Side-chain choices for a minibinder against a LysM domain protein

The starting design is a 91-residue minibinder with three helices. It sits against a LysM peptidoglycan-binding domain-containing protein from a Bacillota bacterium, with helix 3 supplying most of the interface. All structures and outcomes here come from computational prediction, and none is measured in an assay.

Target sequence: MELFLLRPELYRVKRGQTLSEIADAFGTTPRLLAAVNHLVSPPEEGMLLALPSSGNVYRVHGGETKTLLCGCEQTFKTRNATEHLYPGQRVIL

Starting design: SSKKKEKAAKKEFKDLKSNIKKQLKEMAKDPEFEKLRKKSEKILKQAEKDVKKAVKKGKDADKRIKRAIKRMLDKMAKAADKFDEEQILSQ

Modelled complex:
């Protein structure tokens, strides 16, 4: 049993990469990736991004509720860095 | 049977349409989501037309309806991804 403080993995943005592509590659969502890195503008080539832990990324089809997906609405908000739920959204369960 | 499969596919679309409309109504309460809502409504309307055409044609209607549903979901996923990029980056 190991009790280590794990540092976030860092990723250097490559030319032409979008936030969505990076999130896909690392099993997370654009909103969480932006929130962890406090992004207010597009990621630029050479920028170092902290990668949040990967999770079960789910694509909303329509009709799911935050409670169904995450157990309660506060957990959804915390895990996904948003309180909004919409068709086609990527969410972490 | 083929008729049973068609009825099930139509029900799947009807239920999904109803649920999506509820989510779109909630989105209408926030002006930041207006662009995504309008895009999603257009995608849903096109899927409704595709399903209606598939039912009228009759041949392989169940497969055609399922294909229309998948196309709708794929388009909504692309619209949401673009919206996420734009919203995050336009703050």
């Amino acid at each position: 049993m190991e009790l280590f403080l794990l540092r976030p993995e860092l990723y250097r943005v490559k030319r032409g990469q979008t936030l969505s592509e990076i999130a896909d590659a690392f099993g997370t969502t654009p909103r969480l990736l932006a929130a962890v890195n406090h992004l207010v503008s597009p990621p630029e080539e050479g920028m170092l991004l902290a990668l949040p832990s990967s999770g079960n990324v789910y694509r909303v089809h329509g009709g799911e509720t935050k409670t169904l997906l995450c157990g309660c609405e506060q957990t959804f908000k915390t895990r996904n860095a948003t309180e909004h739920l919409y068709p086609g959204q990527r969410v972490i369960l | 049977s083929s008729k049973k499969k068609e009825k099930a596919a139509k029900k799947e679309f009807k239920d999904l349409k109803s649920n999506i409309k509820k989510q779109l109504k909630e989105m209408a309460k926030d002006p930041e989501f207006e662009k995504l809502r309008k895009k999603s409504e257009k995608i849903l309307k096109q899927a409704e037309k595709d399903v209606k055409k598939a039912v009228k044609k009759g041949k392989d209607a169940d497969k055609r309806i399922k294909r229309a549903i998948k196309r709708m979901l794929d388009k909504m996923a692309k619209a949401a991804d673009k919206f996420d990029e734009e919203q995050i980056l336009s703050q």

Helices 1 and 2 cover the target loops around His61 and Tyr86. Helix 3 runs from target His61, past target Arg59 and Arg90, to the target helix bearing Arg31. Residues belong to the binder unless marked as the target's. Each variant is made from, and compared with, the baseline, meaning the best design so far.

1. Problem: Would Met76Ala/Asp81Gln make the binder better? Solution: Probably not; it looks worse in the prediction. In helix 3, Met76 only grazes target Pro87 and Gly88, and alanine packs against that proline. Asp81, however, forms salt bridges with target Arg59 and Arg90, whereas neutral glutamine rests on target Ser20. Lost charge pairing is the likely cost, though the substitutions are not tested separately.

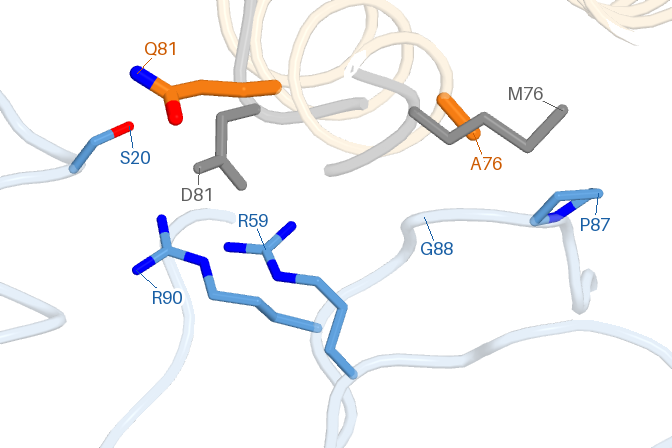
Met76Ala/Asp81Gln, with old side chains in gray, new ones in orange, and target Ser20, Arg59, Pro87, Gly88 and Arg90 in blue. Throughout, dashed lines are the polar contacts of just the one model drawn; the discussion ignores those that don't recur across predictions.

2. Problem: What's the verdict on Leu16Ala/Phe83Leu? Solution: Neutral. Predicted binding is about the same, so the baseline stays. Alanine in helix 1 gives up Leu16's contact with target His61. In helix 3, leucine loses Phe83's packing against target Tyr86 and merely brushes target Arg31. Neither original contact appears essential.

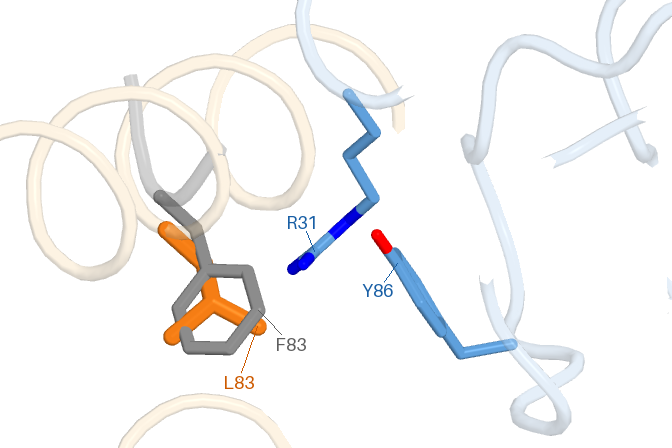
Phe83Leu with target Arg31 and Tyr86.

3. Problem: Is binding preserved, improved or reduced following Ala80Leu? Solution: Greatly reduced, by prediction. Ala80 in helix 3 nestles against target Tyr86 and Gly88, while the leucine variant cannot be placed reliably. Leucine may be too large for this space.

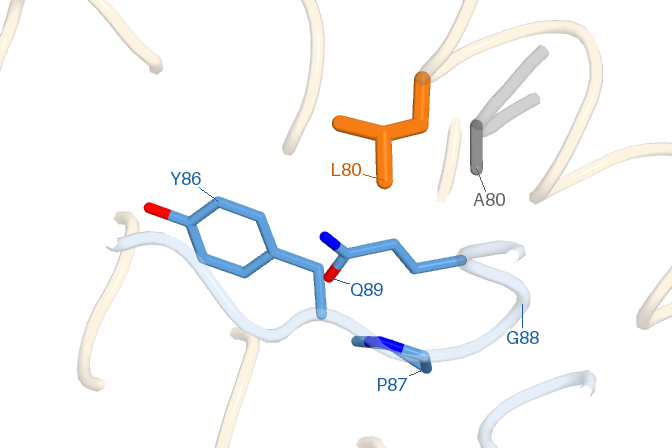
Ala80Leu with target Tyr86, Pro87, Gly88 and Gln89.

4. Problem: Does Ala77Asn/Ala80Pro undermine what the baseline does well? Solution: Yes, it severely undermines predicted binding. Ala77 lies against target Arg59 and hydrogen-bonds to it through the backbone, while Ala80 meets target Tyr86 and Gly88. The variant yields no trustworthy arrangement. Proline may distort helix 3, but asparagine could share the blame.

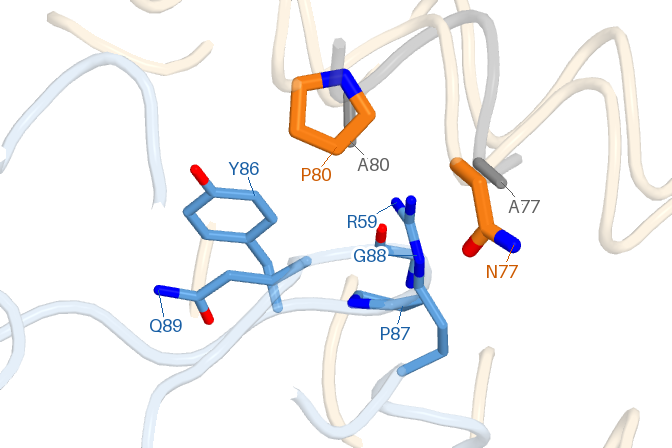
Ala77Asn/Ala80Pro with target Arg59, Tyr86 and Gly88.

5. Problem: Is the Glu85His variant worse at binding than the baseline? Solution: No, they're predicted to be comparable, and the baseline stays. Glu85 in helix 3 touches target Ser20 and hydrogen-bonds to its backbone. Histidine finds no lasting partner, suggesting that this bond contributes little.

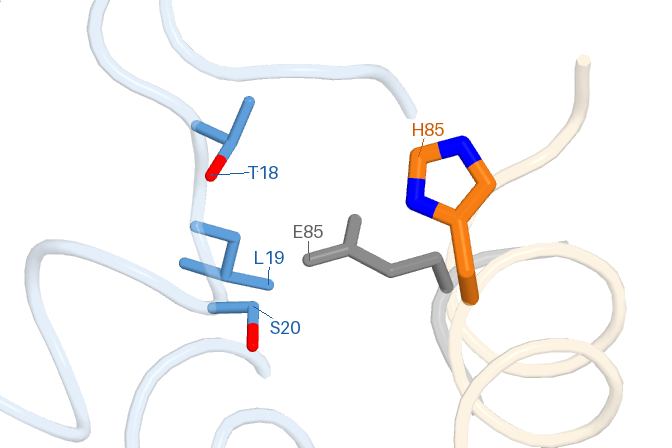
Glu85His with target Thr18, Leu19 and Ser20.

6. Problem: Would ordering Asp84Glu give us a better binder than we have now? Solution: Yes, a better one is predicted, and it becomes the baseline. Asp84 in helix 3 pairs with target Arg31 and hydrogen-bonds to target Tyr86. Glutamate keeps that hydrogen bond, adds packing against the tyrosine and moves its salt bridge to target Arg90. Its extra methylene plausibly improves the fit, even as Glu85 loses its bond to target Ser20.

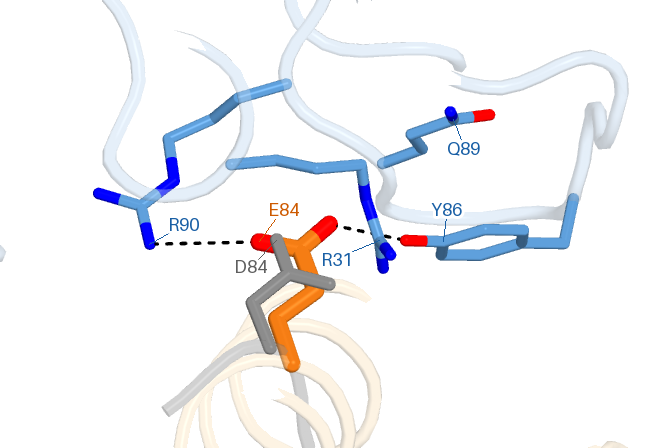
Asp84Glu with target Arg31, Tyr86 and Arg90.

7. Problem: Would Gln87Arg make the binder better? Solution: Probably not; predicted binding looks far worse. Gln87, late in helix 3, hydrogen-bonds to target Arg31. Arginine instead brings a positive charge close to that positive residue, so repulsion is a likely cause. Glu84 also switches its salt bridge from target Arg90 to target Arg31.

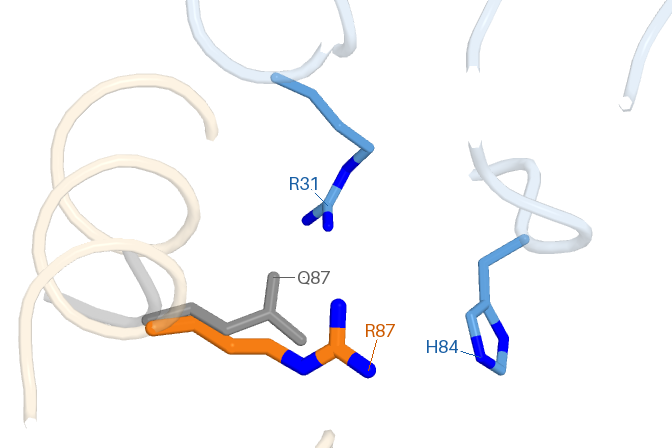
Gln87Arg with target Arg31 and His84.

8. Problem: What's the verdict on Asp74Asn? Solution: Neutral, with computed binding essentially unchanged and the baseline retained. Neither side chain at this helix 3 position keeps in contact with the target, which may be why removing the charge matters little. Gln23 loses its packing against target Gly63 without evident cost.

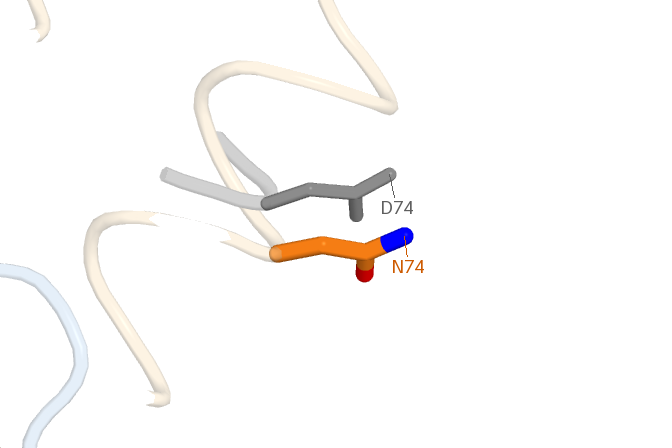
Asp74Asn, with no target residue near enough to draw.

9. Problem: Is binding preserved, improved or reduced following Asp81Asn/Ile88Leu? Solution: Sharply reduced, in the prediction. Asparagine still reaches target Arg59 and Arg90, but hydrogen bonds replace the salt bridges. Near the end of helix 3, Ile88 fits against target Leu19, Pro30, Arg31 and Ala34, of which leucine retains only the alanine. Lost charge, lost packing or both could be responsible.

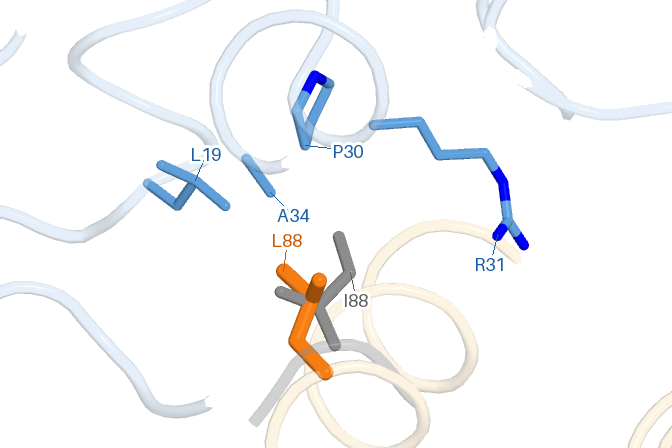
Ile88Leu with target Leu19, Pro30, Arg31 and Ala34.

10. Problem: Does Ala80Glu/Asp81Glu undermine the baseline's strengths? Solution: Yes, modelled binding is far weaker. Glu80 keeps alanine's contacts, adds target Gln89 and takes over the salt bridges to target Arg59 and Arg90, leaving Glu81 skimming target Ser20 and Arg90. Meanwhile, Gln23 loses its hydrogen bond to the target Glu64 backbone, and Glu84 its packing against target Tyr86. Pairing the arginines this way may strain the surrounding interface.

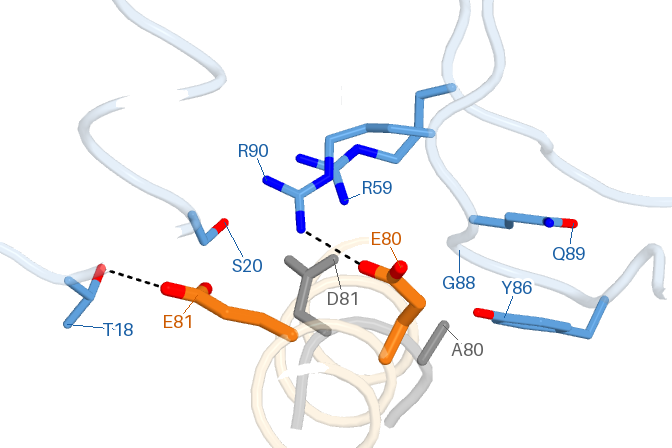
Ala80Glu/Asp81Glu with target Ser20, Arg59, Tyr86, Gly88 and Arg90.

11. Problem: Is the Gln23Glu/Ala77Leu variant worse at binding than the baseline? Solution: Yes, it is predicted to be much worse. Gln23 in helix 1 lies against target Gly62, Gly63 and Pro87 and bonds to the target Glu64 backbone, while Ala77 touches target Arg59. The variant's placement is too uncertain to read. Glutamate lacks glutamine's side-chain hydrogen-bond donor, and leucine may crowd the arginine; either could matter.

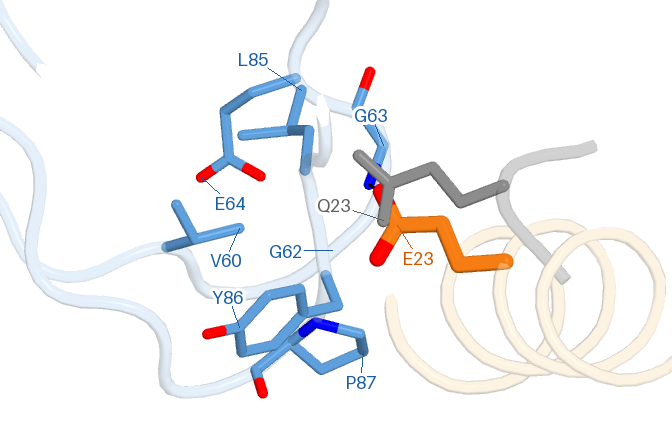
Gln23Glu with target Gly62, Gly63, Glu64 and Pro87.

12. Problem: Would ordering Asn19Gly/Glu32Ser give us a better binder? Solution: Yes, a better binder is expected, and both substitutions carry forward. Asn19 in helix 1 leans on target Gly63, whereas glycine forms a backbone-to-backbone hydrogen bond with it, perhaps by allowing a closer approach. Met76 also gains packing against target Pro87. Position 32 in helix 2 has no stable target contact before or after, though an indirect contribution remains possible.

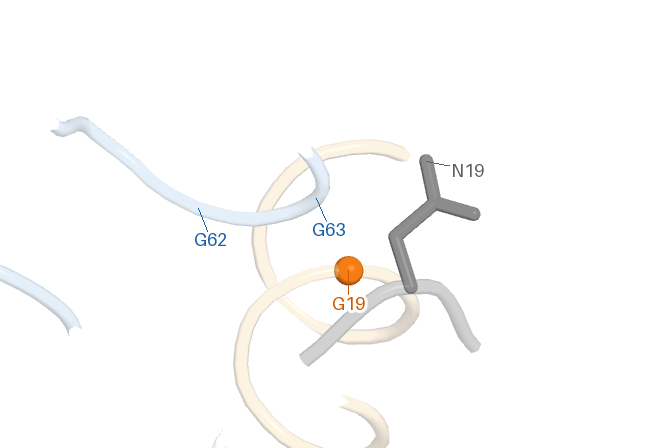
Asn19Gly with target Gly62 and Gly63.

13. Problem: Would Asp15Asn/Ser40Asn make the binder better? Solution: Probably not; predicted binding looks unchanged, and the baseline stays. Position 15 in helix 1 remains without a steady partner, while position 40 in helix 2 gains a glancing contact with target Pro87. Leu24 and Met76 stop packing against that proline, as does Asp30 against target His84. The contacts do not explain why these losses cost so little.

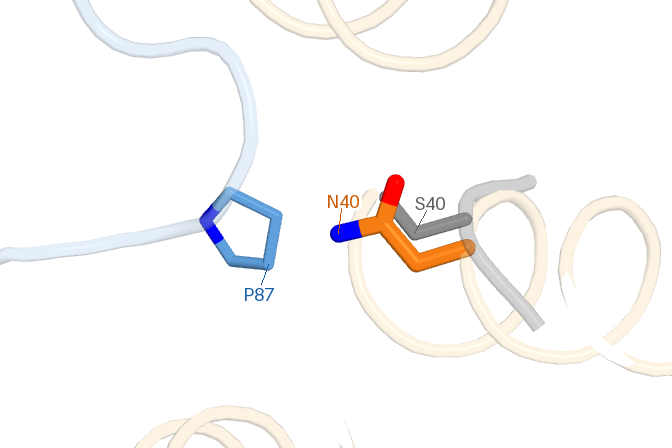
Ser40Asn with target Pro87.

14. Problem: What's the verdict on Leu73Val/Glu85Leu? Solution: Favourable: predicted binding improves, making this the baseline. In helix 3, valine preserves Leu73's packing against target His61. Glu85 by now only grazes target Thr18 and Leu19, and leucine lightly touches target Leu19, Ser20 and Pro30. Leu16 gains contact with target Gly62, while Gly19 loses its bond to target Gly63. Leucine may suit its partly nonpolar surroundings, but the contacts offer no clear explanation.

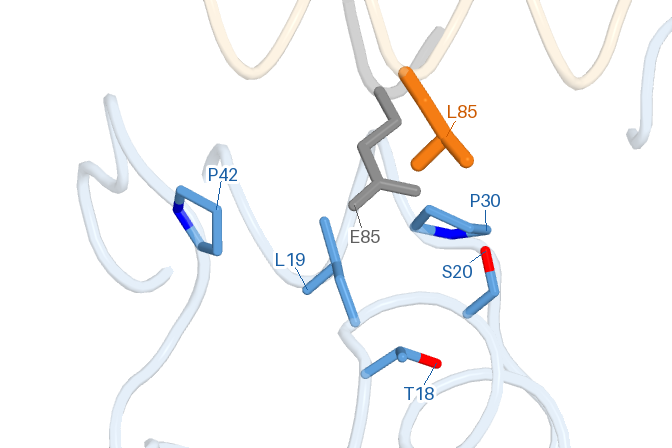
Glu85Leu with target Thr18, Leu19, Ser20 and Pro30.

15. Problem: Is binding preserved, improved or reduced following Ala80Val/Ile88Tyr? Solution: Improved, by prediction, and the pair joins the baseline. Valine, more compact than leucine, keeps alanine's contacts with target Tyr86 and Gly88. Ile88 sits against target Pro30 and Arg31, whereas the longer tyrosine reaches target Ala34 and Ala35. Leu85 settles onto target Leu19 and Pro42, and Ala77 regains its backbone bond to target Arg59, although Glu84 loses its salt bridge to target Arg90. Better nonpolar packing is a plausible reason, but neither substitution can take sole credit.

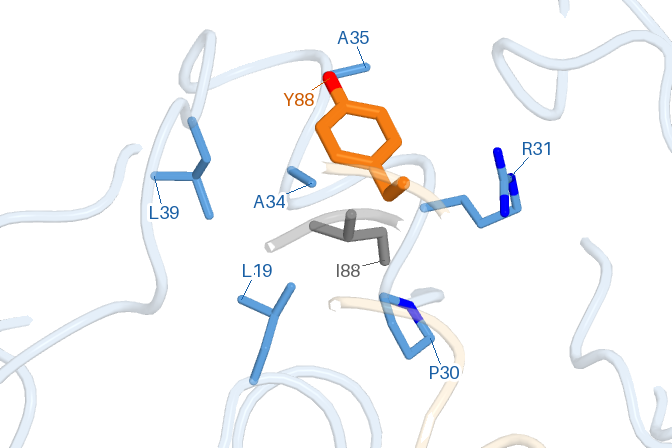
Ile88Tyr with target Pro30, Arg31, Ala34 and Ala35.

16. Problem: Does Gln23Thr undermine what the baseline does well? Solution: Yes, computed binding falls steeply. Glutamine hydrogen-bonds to the backbone of target Gly63 and Glu64. Threonine keeps only the former bond and packs against target Tyr86 and Pro87. Leu16 and Ile20 lose contact with target Gly62, and Val73 with target His61. New contacts from Gly19 to target Gly63 and Tyr88 to target Leu39 do not compensate. Threonine seems too short to hold the glycine-containing loop in the same way.

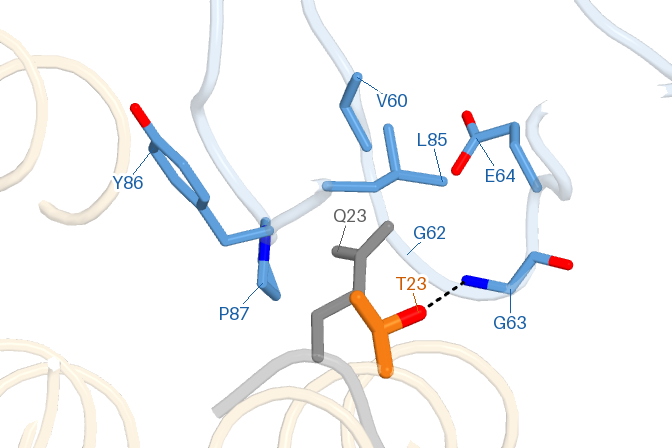
Gln23Thr with target Gly62, Gly63, Glu64, Tyr86 and Pro87.

The best design is variant 15, which carries Asn19Gly/Glu32Ser/Leu73Val/Ala80Val/Asp84Glu/Glu85Leu/Ile88Tyr. It is predicted to bind far better than the starting design, with a confidently modelled interface.

Final design: SSKKKEKAAKKEFKDLKSGIKKQLKEMAKDPSFEKLRKKSEKILKQAEKDVKKAVKKGKDADKRIKRAIKRMVDKMAKAVDKFELEQYLSQ

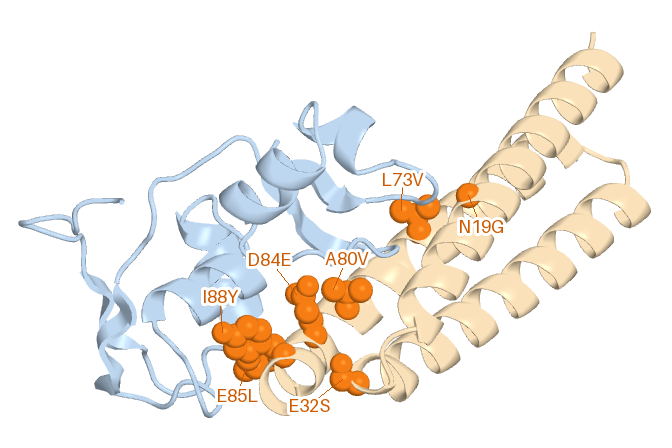
The final complex, with the target in pale blue, the binder in pale orange and side chains that differ from the start as orange spheres.

What, then, does this target want? The predictions favour glutamine at binder position 23, long enough to hydrogen-bond to the backbone of target Gly63 and Glu64. Around it, nonpolar Leu16, Ile20, Leu24, Met27, Phe33, Leu36, Val73 and Met76 cover the target loops bearing His61 and Tyr86.

Along helix 3, they favour compact residues at 77 and 80, aspartate at 81 facing target Arg59 and Arg90, glutamate at 84 against target Tyr86, and neutral glutamine at 87 beside target Arg31. Gly19, Leu85 and Tyr88 also appear suitable, though each arrives with another substitution.

The predictions argue against leucine at 80, arginine at 87 and threonine at 23. On the less direct evidence of paired substitutions, they also discourage replacing Asp81, enlarging Ala77, charging position 23, and putting proline or glutamate at 80.